Designing an antibody Fv against the sulfur carrier ThiS

The site on the bacterial thiamine biosynthesis protein ThiS posed a mixed chemical problem. Charged carboxylates lay beside a hydrophobic patch, which ran into a glycine tail offering little but backbone. A binder had to accommodate all of these at once. All structures and binding outcomes described here came from computation, and none from experiment.

Target sequence: MKIRVNGAEETVASGITVGAYLAARDVDPAHVVVELNGEILSADAREGQVLTDADRMEIVTFVGGG

Starting Fv: VH: QVQLQESGPGLVKPSETLSLTCTVSGGSVTAQYLSWGWIRQPPGKGLEWIGSIIAPDQTFYNPSLKSRVTISVDTSKNQFSLKMNSMTAADTAVYYCARGVLDKVETPPPKFAVYLDYWGQGTLVTVSS VL: QSALTQPPSVSGAPGQRVAISCTGSSADVGGNIIAHWYQQLPRTAPKLLIYGNDKRASGVPDRFSGSQSGTSASLVITGLQPEDEADYFCQSIKGNRPHLVFGTGTKVTVL

Here is the predicted structure of the unmutated complex.
């Protein structure tokens, strides 16, 4: 299935959860905020949130400067 | 208008646990793109960030304090709380609660800066026998 | 510890201009700092003055302004008033995680 992550299209396995997506890309979940379809996804919801076709996800880090 | 008010004991014995609550009025602790934080200031000294929570459950802690700090939200009471274990005299300070704004910096990928736009009045916590 | 260095004090007469620096390391704040500024009047809570380097919070007079250059940010007070006598703190994020850090603080004295 196809989703958008940080503005880029990706093909991912059907049934993948947000938590599994982060783990597969070595994203430290303690250091990011996840937006799914325009809303912040709670940390405890990540492992149960199944991604569906055409989902839009942003994995947002923090910054003190550029 | 958003207002924050700290409540809890002003005196804590050494080795005991500090428990503080911040009551939020004029806004919701579950509002998007906000965080809820605790900051302390020893008398006559600077500000130290303790930690923050994005409701309901995403917490971030100062690494120097992480082992003994827990921050939580009670959405039914529109409150957030601080627990800090193993208090010592060095933890004597004014404790503030504050609202953080997750300010999106439009870069690819986007990132958040964070600033604290509303603060409580502060509550002095003294650690003494 | 603080990742952001400020002068311990600055002073000026009423009507003068004072400036307060806030300097981070490039390892902590990158090449262009994003700083926020707070005023703390005696025995009160801090109050947001400036966010995002140069944006004034609601109700803050335009004699307060902010800027940045590289890893350093600056708060400027023009037309200094007696009520501006306070401690001023900058704040940023250390690294790429949600770790808020405050500057060491600057006491402004009005002569």

Numbering runs sequentially along each chain, and residues not labelled VH or VL belong to the target. Initially, VH CDR-H1 faced Glu35 and Ile40, CDR-H2 reached Ser42 to Asp44, and CDR-H3 covered the hydrophobic patch, while VL held the tail. Each variant was compared with the parent sequence, the best design up to that point.

The first edit was VH tyrosine 33 to glycine, in CDR-H1, where the tyrosine hydrogen-bonded to Glu35 and lay against Glu35 and Ile40. It was predicted to be neutral and was not kept. Glycine only grazed Ile40, suggesting that the phenol had contributed little overall.

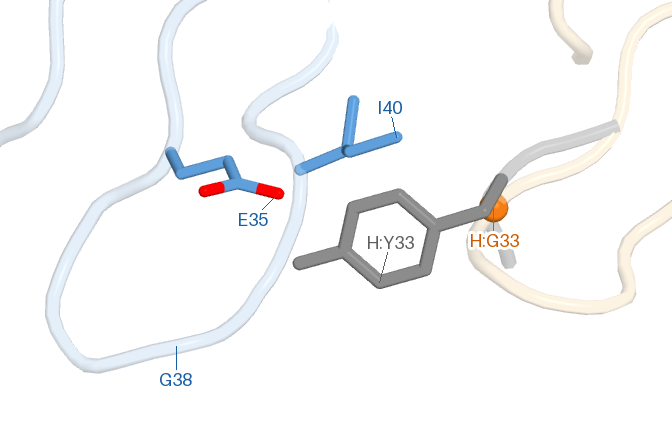
VH tyrosine 33 to glycine near Glu35 and Ile40, with the old side chain gray, the new residue orange and target residues blue. The close-ups each come from a single predicted structure, whose polar contacts are dashed; the discussion ignores those that don't recur across predictions.

In CDR-L1, VL isoleucine 34 to tyrosine replaced a residue that rested on Gly64 and Gly65 and shared a backbone hydrogen bond with Gly64. The modelled interaction hardly changed, and isoleucine stayed. Tyrosine lost the packing but kept the bond, which probably mattered more.

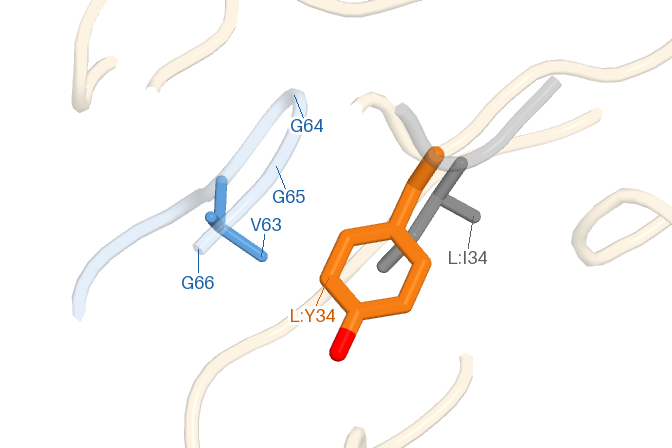
VL isoleucine 34 to tyrosine, with Val63 through Gly66.

Next door, VL isoleucine 33 to leucine altered a residue that merely brushed Gly64 and Gly65. This was predicted to be tolerated, without gain, and was set aside. Leucine was equally peripheral. VL Gly31 lost its backbone bond to Gly66 and VL Ile34 its packing on Gly65, apparently at little cost.

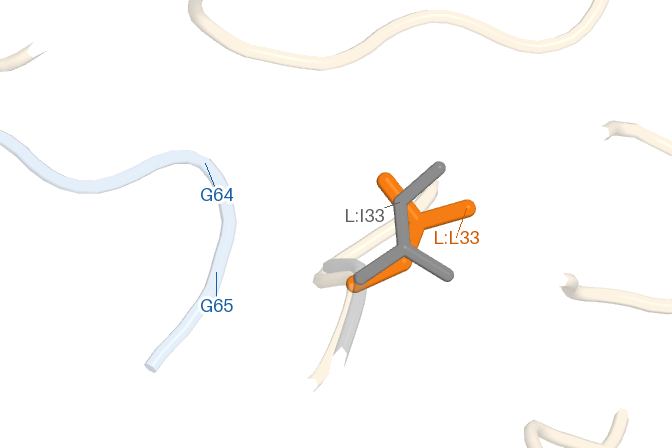
VL isoleucine 33 to leucine, with Gly64 and Gly65.

VH tyrosine 33 to threonine again removed the phenol from Glu35 and Ile40. The edit was expected neither to help nor to hurt, leaving the parent sequence unchanged. Threonine scarcely reached either residue, its hydroxyl presumably sitting on too short a side chain to bond with the glutamate.

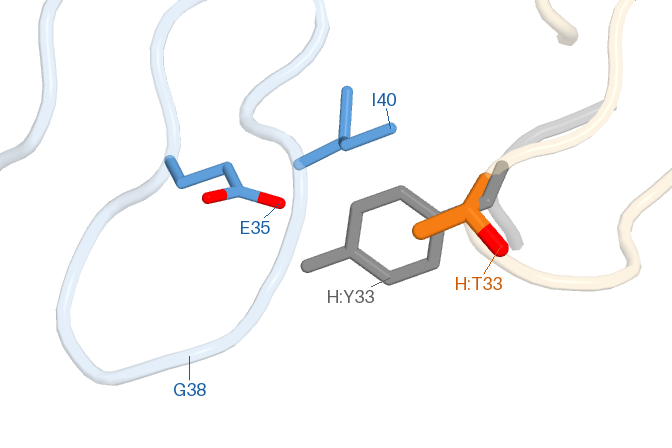
VH tyrosine 33 to threonine, with Glu35 and Ile40.

VL asparagine 96 to glutamate put a charge in CDR-L3, where the asparagine had only marginal contact with His31, Thr61 and Phe62. A neutral prediction followed, and the edit was dropped. Glutamate remained just as loosely placed, evidently finding no partner for its charge.

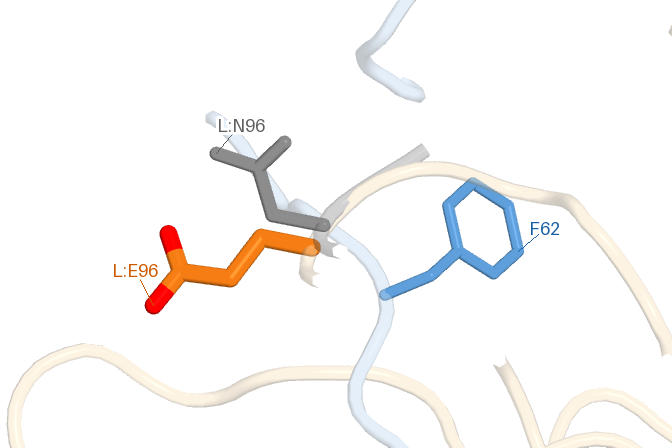
VL asparagine 96 to glutamate, with Phe62.

VL valine 29 to serine changed a CDR-L1 residue whose backbone hydrogen-bonded to that of Gly65. The modelled interaction was about as strong as before, so valine remained. Serine lay against Gly65 without that bond, and VL Gly31 and VL Asn32 lost their bonds to Gly66. New packing, including VL Asp28 on Gly66 and VH Val105 on Val63, may have compensated.

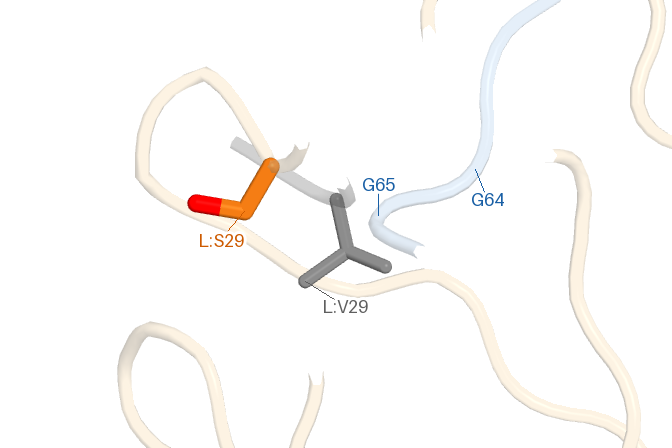
VL valine 29 to serine, with Gly64 and Gly65.

VH tyrosine 33 to arginine exchanged the ring that contacted Glu35 and Ile40 for a long, basic side chain. This was predicted to be beneficial, and the variant became the parent sequence. Arginine formed a salt bridge with Glu35. Elsewhere VL Arg97 gained a hydrogen bond to His31, while some tail contacts lapsed. Since tyrosine, glycine and threonine had been interchangeable, charge pairing was the likely advantage.

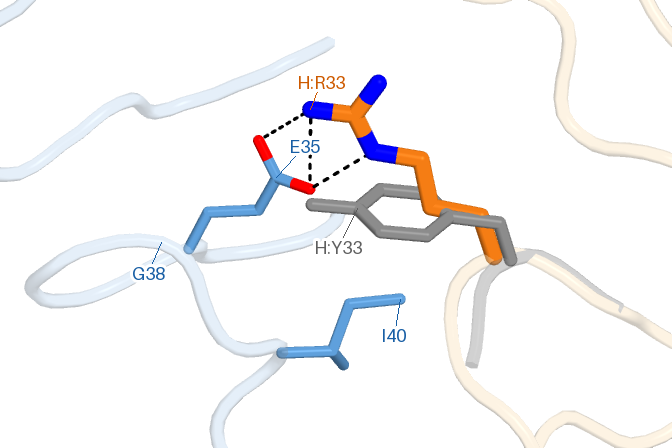
VH tyrosine 33 to arginine, with Glu35 and Ile40.

In CDR-H3, VH phenylalanine 112 to asparagine replaced a residue that nestled against Val33, Val60 and Phe62 and made backbone hydrogen bonds with Thr61 and Val63. The edit was predicted to be severely damaging and was rejected. The complex could no longer be modelled reliably, so new contacts could not be assigned. A polar amide was probably ill suited to this hydrophobic surface, where it would shed water for little return.

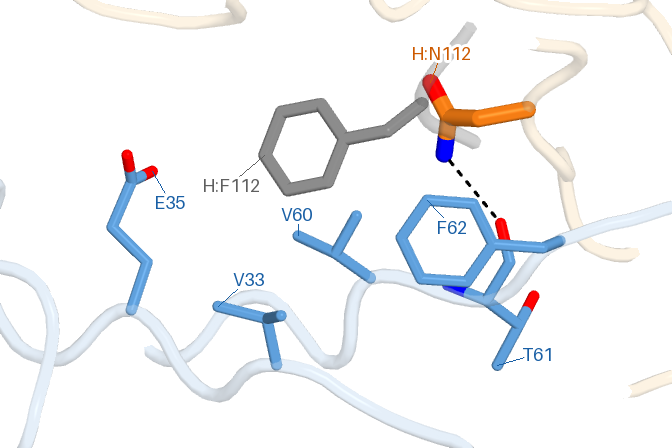
VH phenylalanine 112 to asparagine, with Val33, Val60 and Phe62.

VL asparagine 96 to serine shortened a residue that was then skimming Thr61 and Phe62. The prediction was neutral, and asparagine was retained. Serine made a backbone hydrogen bond with Phe62, but VL Arg97 lost its bond to His31, possibly an even trade.

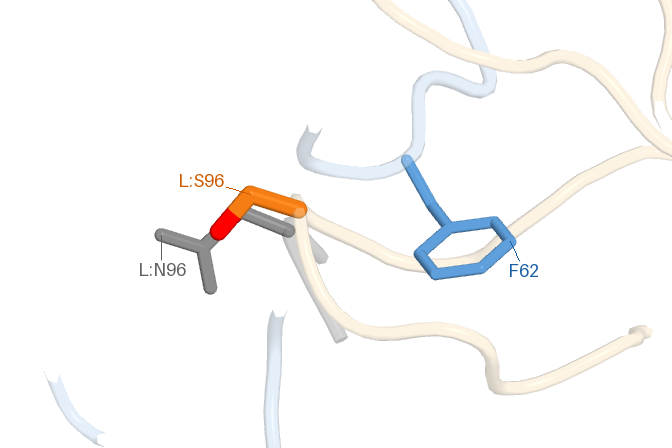
VL asparagine 96 to serine, with Phe62.

VH glutamine 32 to valine, in CDR-H1, removed an amide that leaned on Glu39 and hydrogen-bonded to the Ile40 backbone. It was expected to hurt and was discarded. Valine made no lasting contact with the target, and the bond from VL Arg97 to His31 also disappeared. The position seemed to need the reach and hydrogen bonding that a short, nonpolar side chain lacks.

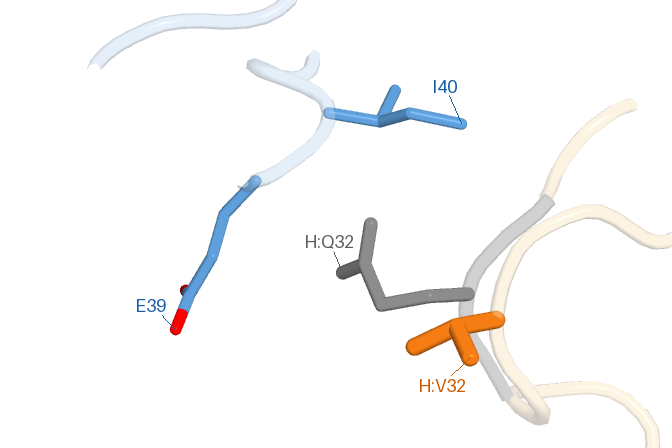
VH glutamine 32 to valine, with Glu39 and Ile40.

In CDR-H2, VH proline 56 to glycine took away a ring that sat against Ser42. The modelled interaction got stronger, and the edit joined VH Arg33 in the parent sequence. Glycine itself had no persistent contact, but VH Ala55 and VH Asp57 now met Ser42, and VH Ile54 reached Phe62. Freed from the proline's constraint, the loop may have settled more closely onto the target.

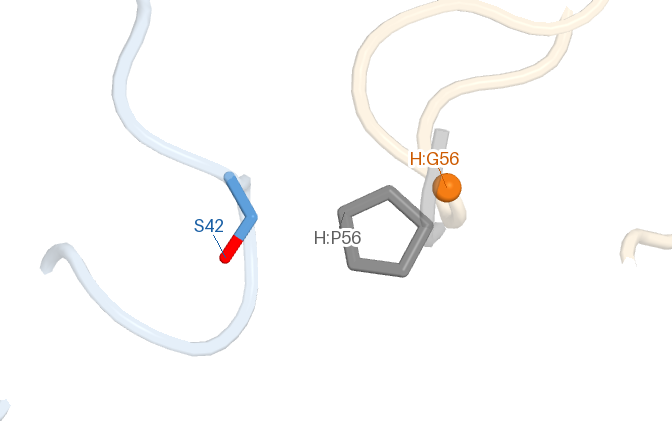
VH proline 56 to glycine, with Ser42.

VH phenylalanine 112 to tryptophan enlarged the ring lying on Val33, Val60 and Phe62. This edit was predicted to be deleterious, and phenylalanine stayed. Tryptophan preserved that packing and the backbone bonds while extending to Glu35 and Ile40. However, VH Lys104 lost its salt bridge with Glu35, and VH Ile54 left Phe62. The indole probably crowded neighbouring interactions worth more than its added surface.

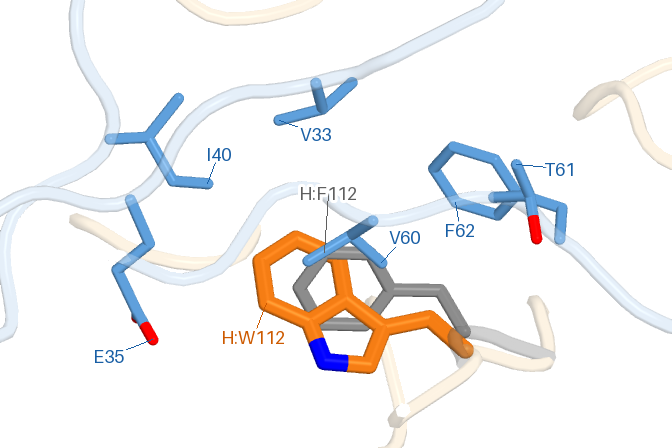
VH phenylalanine 112 to tryptophan, with Val33, Glu35, Ile40, Val60 and Phe62.

VL proline 98 to methionine changed a CDR-L3 residue in contact with Phe62. It was predicted to be advantageous and was carried into the parent sequence. Methionine maintained the contact, and VH Phe60 regained its packing on the same ring. A long, flexible hydrophobic chain plausibly fitted around Phe62 better than proline had.

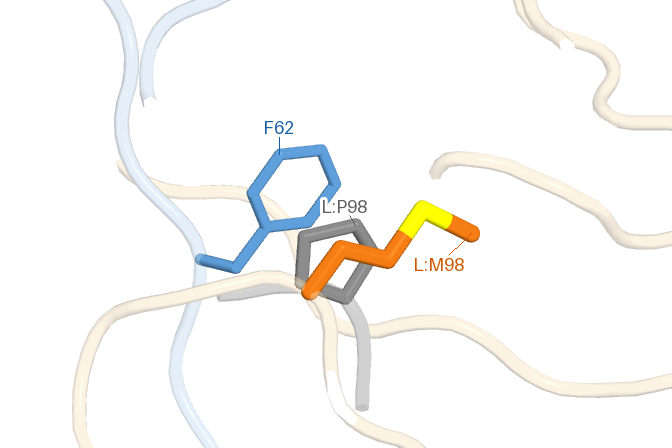
VL proline 98 to methionine, with Phe62.

VH phenylalanine 112 to glycine stripped the side chain from its seat on Val33, Val60 and Phe62. The modelled interaction got weaker, so the edit was not adopted. The backbone bonds to Thr61 and Val63 survived, and VH Pro110 came into contact with Val60, but VH Ile54 lost Phe62. Leaving the patch underfilled appeared costly, though less so than the earlier introduction of an amide.

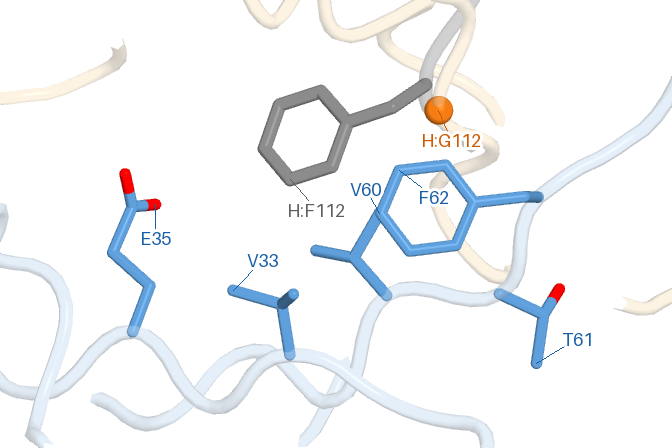
VH phenylalanine 112 to glycine, with Val33, Val60, Thr61 and Phe62.

VL methionine 98 to valine put a shorter, branched residue where methionine had touched Phe62. The edit was expected to hurt, and methionine was kept. Valine still met Phe62, as did VH Leu102, but VH Phe60 lost the ring and VH Asp57 no longer packed against Asp44. Hydrophobicity alone thus seemed insufficient, since valine, like proline, lacked methionine's reach.

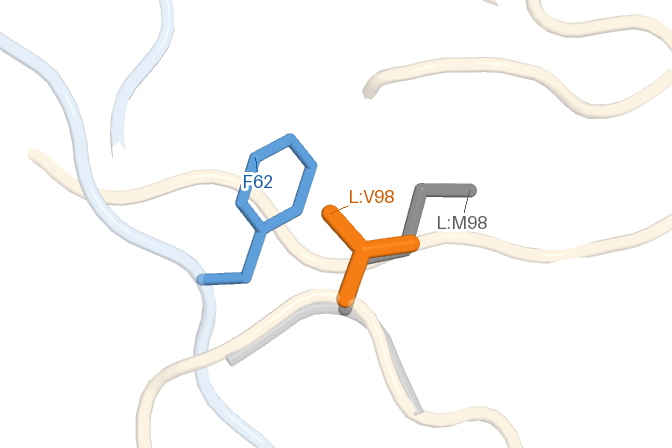
VL methionine 98 to valine, with Phe62.

The best design overall combined VH tyrosine 33 to arginine, VH proline 56 to glycine and VL proline 98 to methionine. Its interface was modelled with confidence, and its predicted binding was far stronger than that of the starting Fv.

Final Fv: VH: QVQLQESGPGLVKPSETLSLTCTVSGGSVTAQRLSWGWIRQPPGKGLEWIGSIIAGDQTFYNPSLKSRVTISVDTSKNQFSLKMNSMTAADTAVYYCARGVLDKVETPPPKFAVYLDYWGQGTLVTVSS VL: QSALTQPPSVSGAPGQRVAISCTGSSADVGGNIIAHWYQQLPRTAPKLLIYGNDKRASGVPDRFSGSQSGTSASLVITGLQPEDEADYFCQSIKGNRMHLVFGTGTKVTVL

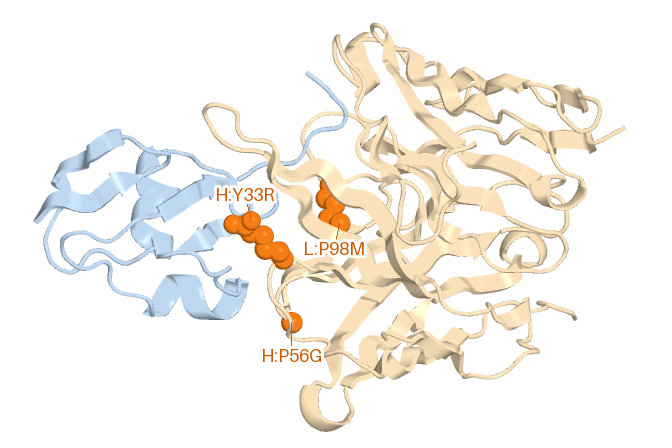
The final complex, with the target pale blue, the binder pale orange and side chains differing from the start as orange spheres.

The predictions favored a fitted hydrophobic core with polar partners around it. The patch of Val33, Val60 and Phe62 was best served by phenylalanine at VH 112, with a long, pliable methionine at VL 98 also covering Phe62. Glu35 favored positive charge, supplied by VH Arg33 alongside VH Lys104, which also paired with Glu58. The Ile40 backbone suited a long hydrogen-bonding side chain at VH 32, and glycine at VH 56 appeared to let its neighbours close on Ser42. The tail was held largely through backbone bonds, and the edits tried at VL 29, 33, 34 and 96 made little predicted difference. The models argued against a polar, missing or oversized side chain at VH 112, and against a short, branched hydrophobe at VH 32 or VL 98.